Mutational analysis of a nanobody modelled against acylphosphatase

The starting design is a 125-residue nanobody that sits with all three CDR loops against a helix and the neighbouring strands of its target, an acylphosphatase from Bacillaceae.

Target sequence: MVRLHITVSGNVQGVGYRYFAQMKASQFGITGWVRNLSEGGVEIVAVGDRENLEQFMDSLREGNPFSKVTDISFVELEDTEPFHSFKIKY

Starting design: QVQLQESGGGLVQPGSSLRLSCAASGFSFSGYYMHWVRQAPGKGPEWVSIIKSLTGTANYATSVKGRFSISRDNPSKTLYLQMNSLRPEDSAVYYCAREKLGAGWSESWDGFDYRGQGTQVTVSS

All structures and binding outcomes here are computed, and none comes from an experiment. Residues are numbered sequentially along each chain, not by an antibody scheme.

CDR1 lies along the target strand from Asp71 to Phe74 and reaches the helix through Gly31 and Tyr33. CDR2 gathers around target Glu54, while CDR3 lays Leu101 between target Arg61 and the strand. Each trial mutates the best design so far, called the parent.

Trial 1 makes S30M in CDR1, where the serine rests against target Phe74. The mutation is predicted to be tolerated, without gain, and the parent stays. Methionine touches the same residue and finds no new partner.

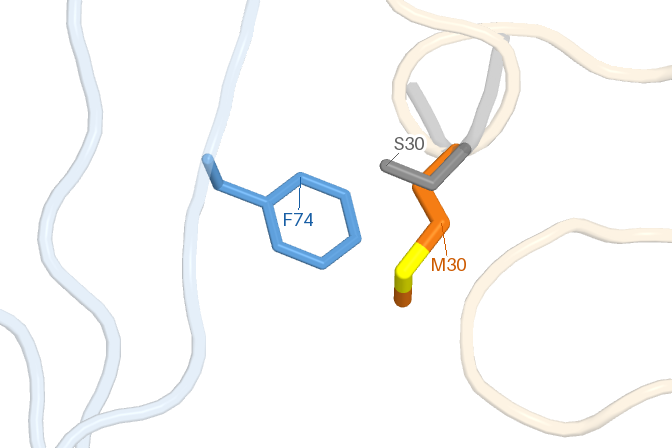
S30M beside target Phe74, with the old side chain in gray, the new one in orange and the target in blue. These views use one predicted model apiece and draw its polar contacts as dashes; some don't hold up in repeat predictions, and the text doesn't count them.

Trial 2, S30Q+S53E, alters the same serine and Ser53, which hydrogen-bonds to target Glu54 and Arg61. The variant is a far poorer predicted binder, with no reliable placement on the target. Repulsion between the new glutamate and target Glu54 is plausible, though neither mutation is tested alone.

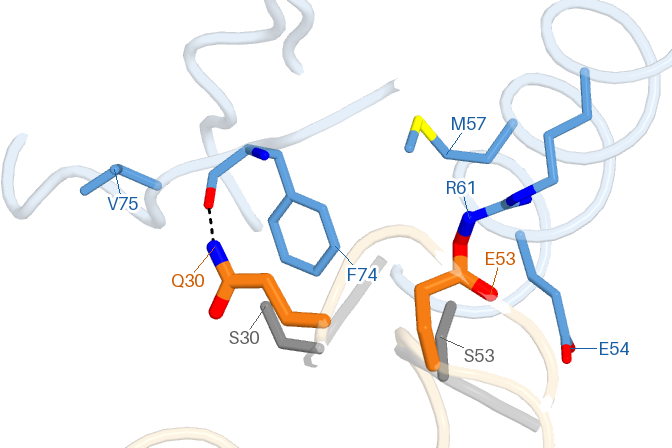
S30Q+S53E with target Glu54, Arg61 and Phe74.

Trial 3 is Y33H+T55H. Tyr33 lies across target Glu54, Asp58 and Arg61, hydrogen-bonding to the aspartate, while Thr55 touches target Arg50 and Glu51 and bonds to Glu54. The pair is predicted to impair binding severely. No dependable complex emerges, perhaps because histidine cannot reproduce the hydrogen-bond geometry at one or both sites.

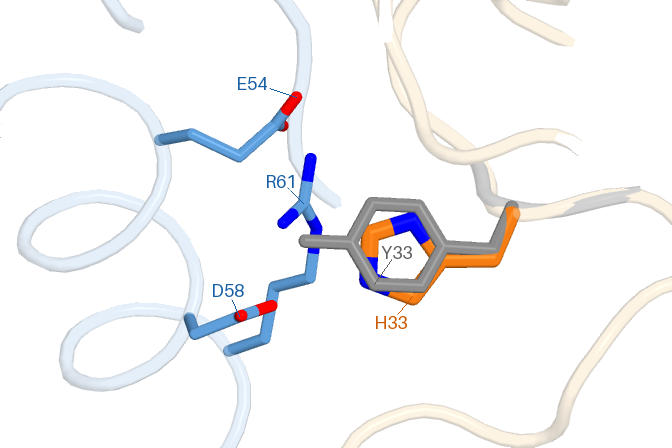
Y33H laid onto the parent's pose, with target Glu54, Asp58 and Arg61.

Trial 4, S30N, replaces the serine beside target Phe74. The result is a better predicted binder and becomes the parent. Asn30 keeps the contact and adds a hydrogen bond to that residue's backbone, while binder Leu54 gains target Met57. The amide probably reaches a strand edge that serine is too short to engage.

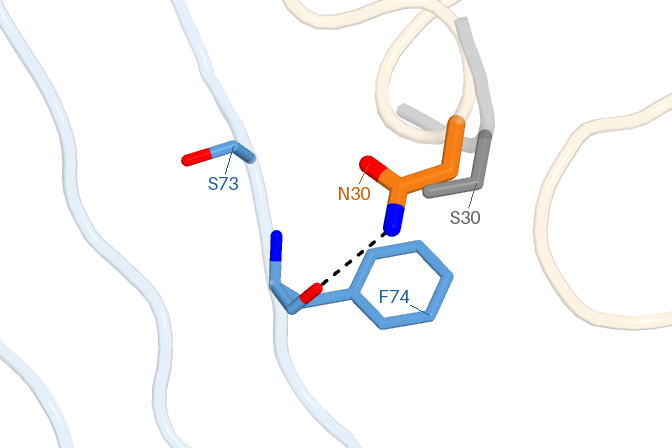
S30N with target Ser73 and Phe74.

Trial 5 applies L54W+T55E. Leu54 nestles among target Leu4, Arg50, Leu53, Glu54, Met57 and Phe74, and both it and Thr55 hydrogen-bond to that glutamate. The combination is predicted to be highly damaging and leaves the binding mode uncertain. Tryptophan may overfill the pocket, the added acid may be repelled by the helix's glutamates, or both.

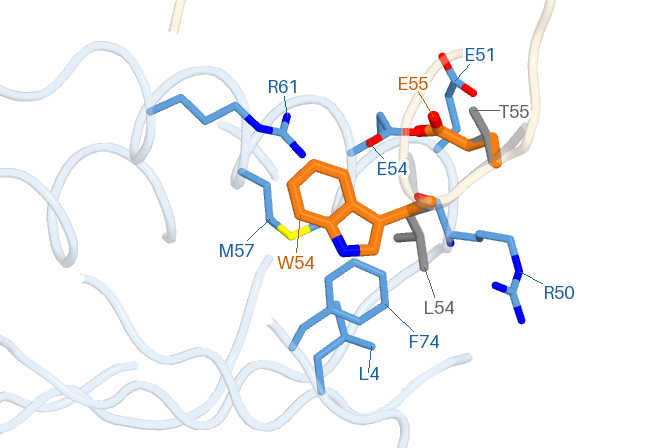
L54W+T55E laid onto the parent's pose, with target Leu4, Glu51, Glu54, Met57 and Phe74.

Trial 6, E99Q+W109G, changes two CDR3 residues that have no persistent target contact. It is predicted to improve binding, and both mutations are carried forward. Neither new residue engages the target, but Tyr32 now leans on target Asp71, and Gly102 forms a backbone-to-backbone hydrogen bond with target Arg61. The loop may settle differently, although the effect cannot be assigned to either mutation.

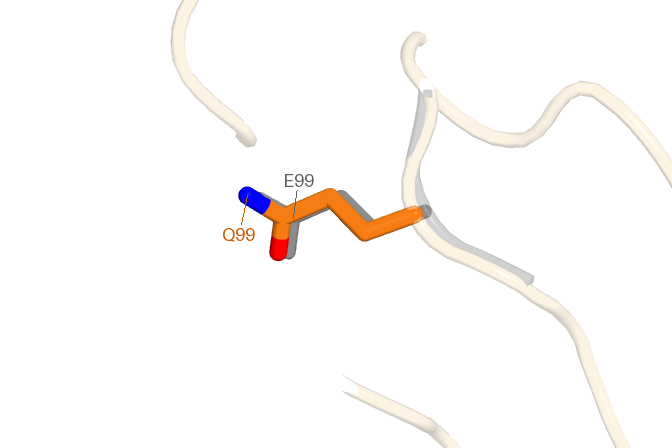
E99Q, with no target residue near enough to draw.

Trial 7, L54N, replaces the leucine lying among target Leu4, Leu53, Met57 and Phe74. This gives a much poorer predicted binder, which cannot be placed with confidence. Asparagine is close to leucine in size, so the likely fault is a polar amide in a largely hydrophobic pocket.

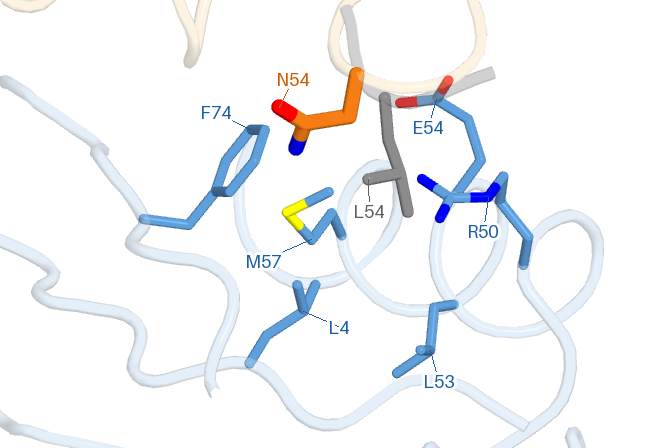
L54N laid onto the parent's pose, with target Leu4, Leu53, Met57 and Phe74.

Trial 8 is S28T+G102E. In the parent, Ser28 touches target Ser73 and hydrogen-bonds to Asp71, while Gly102 bonds to the backbone of target Arg61. Binding is predicted to be greatly impaired. Thr28 keeps the serine's contacts and adds a bond to the backbone of target Ile72, but Glu102 disengages and Tyr32 loses its packing against target Asp71. Suspicion falls on replacing the flexible glycine, though that change is not isolated.

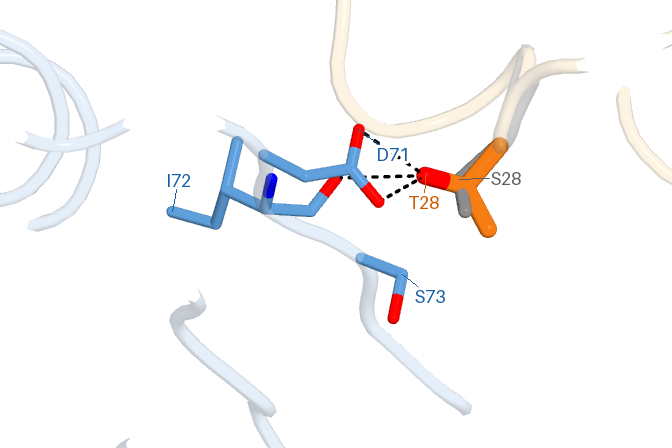
S28T with target Asp71, Ile72 and Ser73.

Trial 9 makes G31P at a glycine whose backbone hydrogen-bonds to target Arg61. The variant is a poorer predicted binder. Proline keeps that bond and adds contact with target Ile72, Ser73 and Phe74, yet binder Ser28 and Asn30 lose their hydrogen bonds and Tyr32 its packing. The rigid ring seems to gain its contacts at its neighbours' expense.

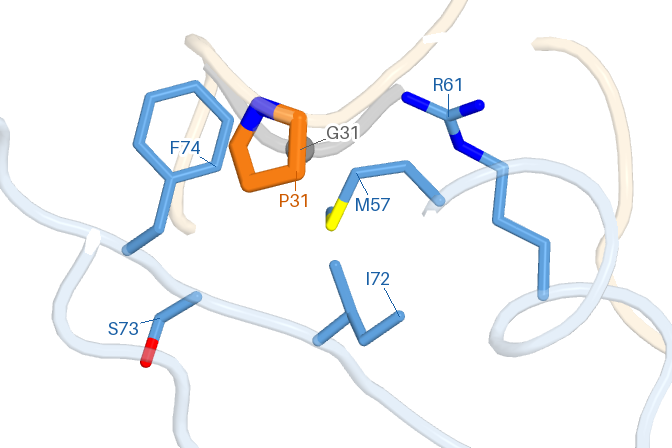
G31P with target Arg61, Ile72, Ser73 and Phe74.

Trial 10, N30L, exchanges the asparagine bonded to the backbone of target Phe74. The change is predicted to be damaging. Leucine still touches that residue but cannot make the bond. Binder Ser28, Tyr32 and Leu54 also shed contacts, suggesting a wider loosening.

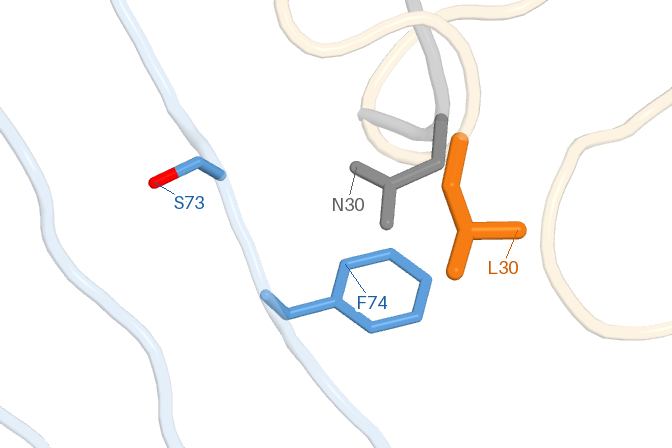
N30L with target Ser73 and Phe74.

Trial 11, N30D+L101P, alters that asparagine and Leu101, which lies against target Arg61, Val69, Thr70 and Asp71. A far poorer predicted binder results. Asp30 only grazes target Phe74, Pro101 retains just target Val69 and Thr70, and binder Ser28 and Leu54 lose contacts. Aspartate lacks the amide's hydrogen-bond donor and proline lacks leucine's reach, so either could contribute.

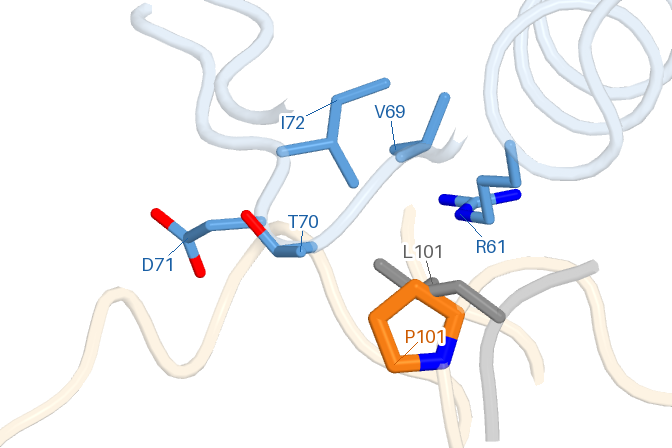
L101P with target Arg61, Val69, Thr70 and Asp71.

Trial 12, N30S, returns the residue bonded to target Phe74 to its original serine. The reversion is predicted to impair binding. Serine scarcely reaches the phenylalanine, and Ser28 and Tyr32 both lose contacts with target Asp71. Asparagine's advantage over serine thus appears to persist alongside the CDR3 mutations.

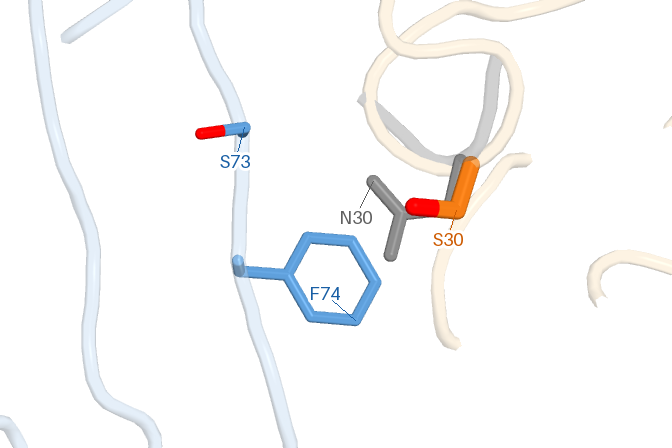
N30S with target Ser73 and Phe74.

Trial 13 places L54F in the pocket lined by target Leu4, Leu53, Met57 and Phe74. The variant is a poorer predicted binder. The ring reaches target Val2 and no longer rests against target Glu54, although the backbone hydrogen bond survives. These contacts do not clearly explain the loss, but a flat ring may fit less well than branched leucine.

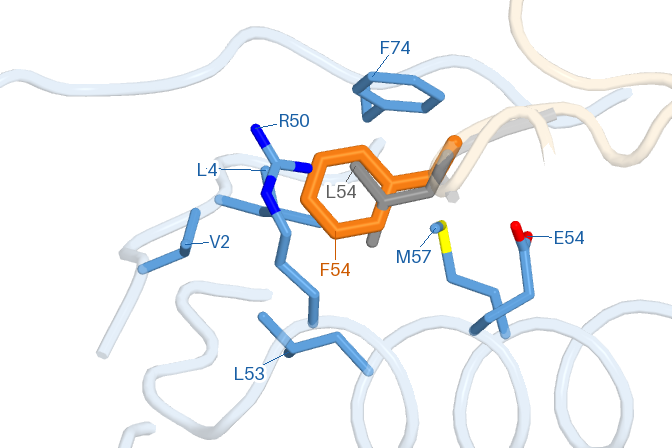
L54F with target Val2, Leu4, Leu53, Met57 and Phe74.

Trial 14, N30Q+L101N, changes the asparagine at target Phe74 and the leucine spanning target Arg61 and the strand. It is predicted to be strongly damaging. Gln30 preserves the bond to the target backbone, whereas Asn101 touches only target Val69, and binder Ser28, Tyr32 and Leu54 lose contacts. Reduced nonpolar packing at position 101 is the likelier cause, though unproven.

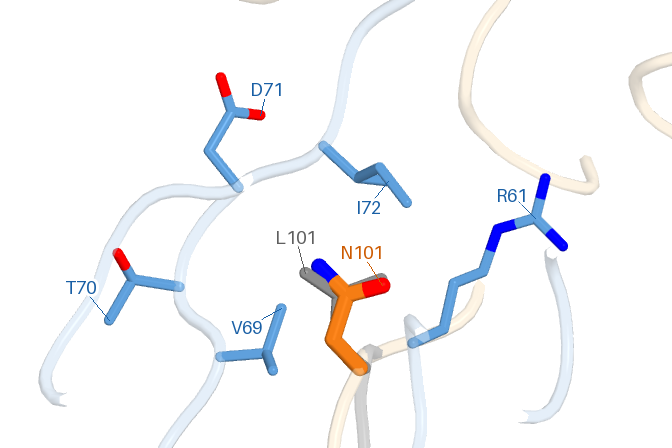
L101N with target Arg61, Val69, Thr70 and Asp71.

Trial 15, N30Q+T55V, alters the same asparagine and the threonine that bonds to target Glu54 through both backbone and side chain. The pair is predicted to impair binding sharply. Gln30 again keeps its bond, and valine keeps the backbone bond but has no hydroxyl to offer. Binder Ser53 gains a backbone bond to the same glutamate, while Ser28 and Lys52 lose contacts. Since valine resembles threonine in shape, the hydroxyl probably matters, although glutamine may share responsibility.

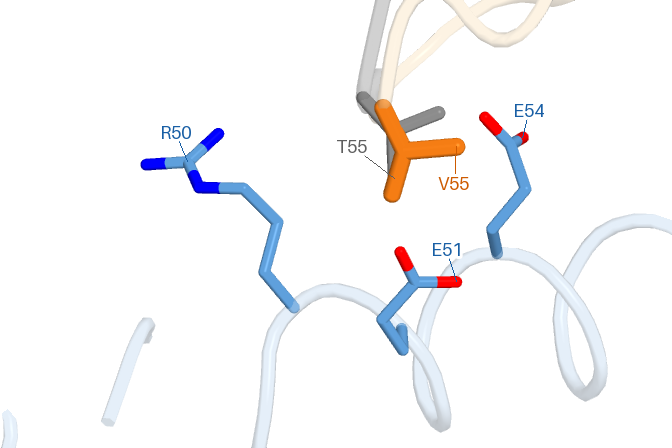
T55V with target Arg50, Glu51 and Glu54.

Trial 16, Y33D, replaces the tyrosine covering target Glu54, Asp58 and Arg61. The outcome is a much poorer predicted binder. Asp33 forms a salt bridge with the arginine but sits close to both acids, and binder Lys52 pairs with target Asp58 while approaching Arg61. Like-charge repulsion and the loss of the ring probably outweigh the new bridges.

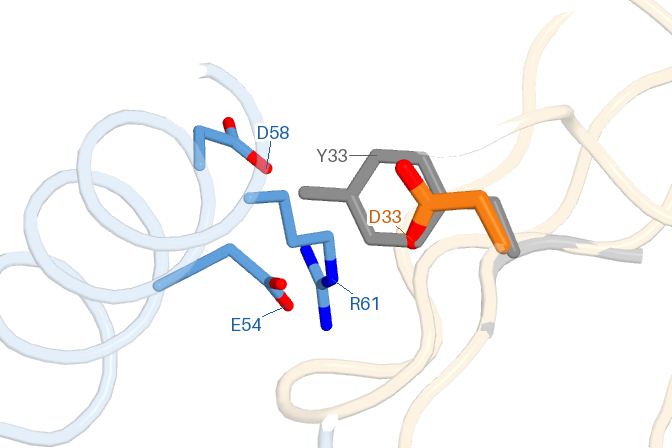
Y33D with target Glu54, Asp58 and Arg61.

Trial 17 introduces N30E at the asparagine bonded to target Phe74. It is predicted to be tolerated, with no real change, and the parent is retained. Glutamate touches the phenylalanine without the hydrogen bond, so that bond appears dispensable. Unlike leucine and serine, it leaves the surrounding contacts intact, which may explain the difference.

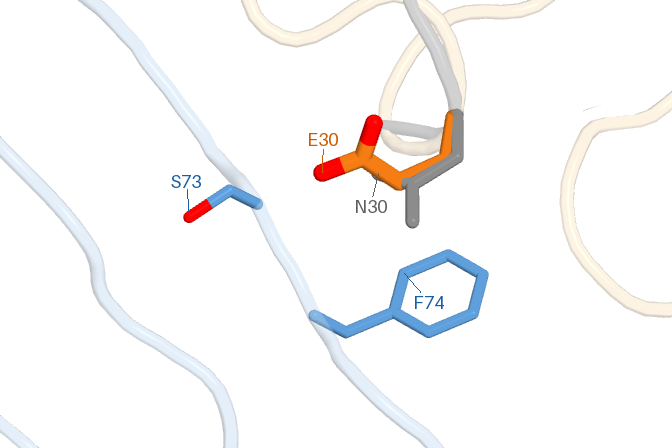
N30E with target Ser73 and Phe74.

Trial 18, L101R, substitutes the leucine resting on target Arg61, Val69, Thr70 and Asp71. The mutation is predicted to be very damaging, and no credible bound arrangement remains. A long, positive side chain beside target Arg61 probably brings both crowding and repulsion.

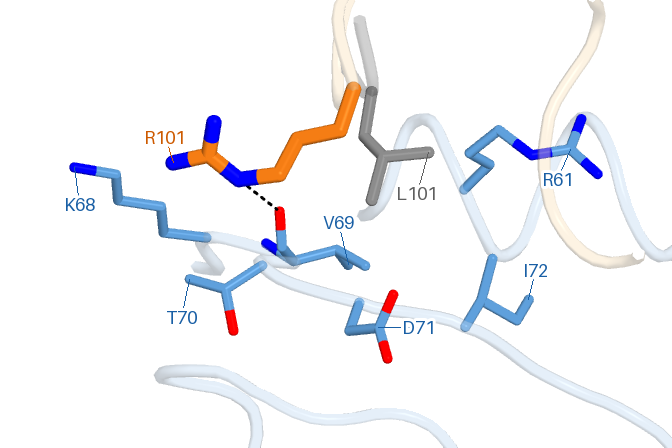
L101R with target Arg61, Lys68, Val69, Thr70 and Asp71.

Trial 19 makes F112I at a CDR3 position with no lasting target contact. It is predicted to be advantageous and is kept. Ile112 also stays off the target, but Leu101 gains contact with target Ile72 while Gly102 loses its bond to target Arg61. A small rearrangement of the loop is possible, though the contacts alone do not account for the gain.

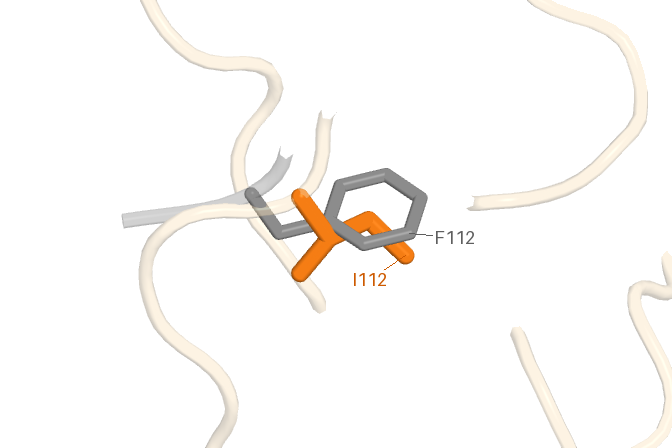
F112I, with no target residue near enough to draw.

The best design carries S30N+E99Q+W109G+F112I. It is a far better predicted binder than the starting design, and its interface is modelled with confidence.

Final design: QVQLQESGGGLVQPGSSLRLSCAASGFSFNGYYMHWVRQAPGKGPEWVSIIKSLTGTANYATSVKGRFSISRDNPSKTLYLQMNSLRPEDSAVYYCARQKLGAGWSESGDGIDYRGQGTQVTVSS

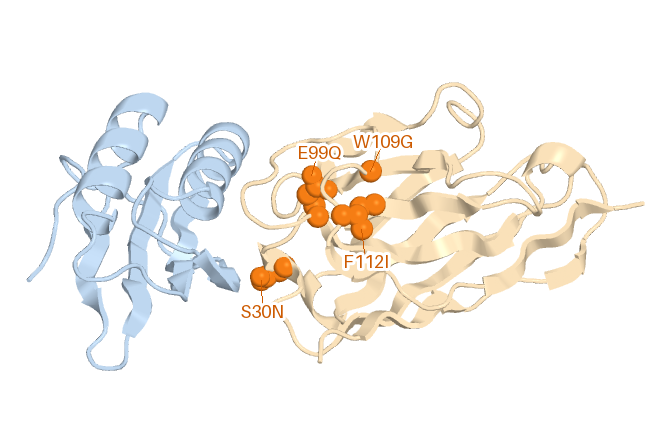
The final complex, with the target in pale blue, the binder in pale orange and the side chains that differ from the start as orange spheres.

Against this target, the predictions favor two nonpolar anchors flanked by uncharged hydrogen-bonding groups. Binder position 54 prefers leucine in the pocket formed by target Leu4, Leu53, Met57 and Phe74, where phenylalanine is poorer and asparagine far poorer. Position 101 prefers leucine between target Arg61 and the strand. Tyr33, Ser53 and Thr55 offer hydroxyls to the charged helix, although the evidence for the latter two comes only from paired mutations. At binder position 30, asparagine or glutamate serves best beside target Phe74.

The predictions disfavor acids facing target Glu54 and Asp58, arginine at binder position 101 and proline in place of Gly31, and they suggest caution in replacing Gly102. They favor keeping the anchors and the CDR1 contacts intact while varying CDR3 residues that do not themselves touch the target.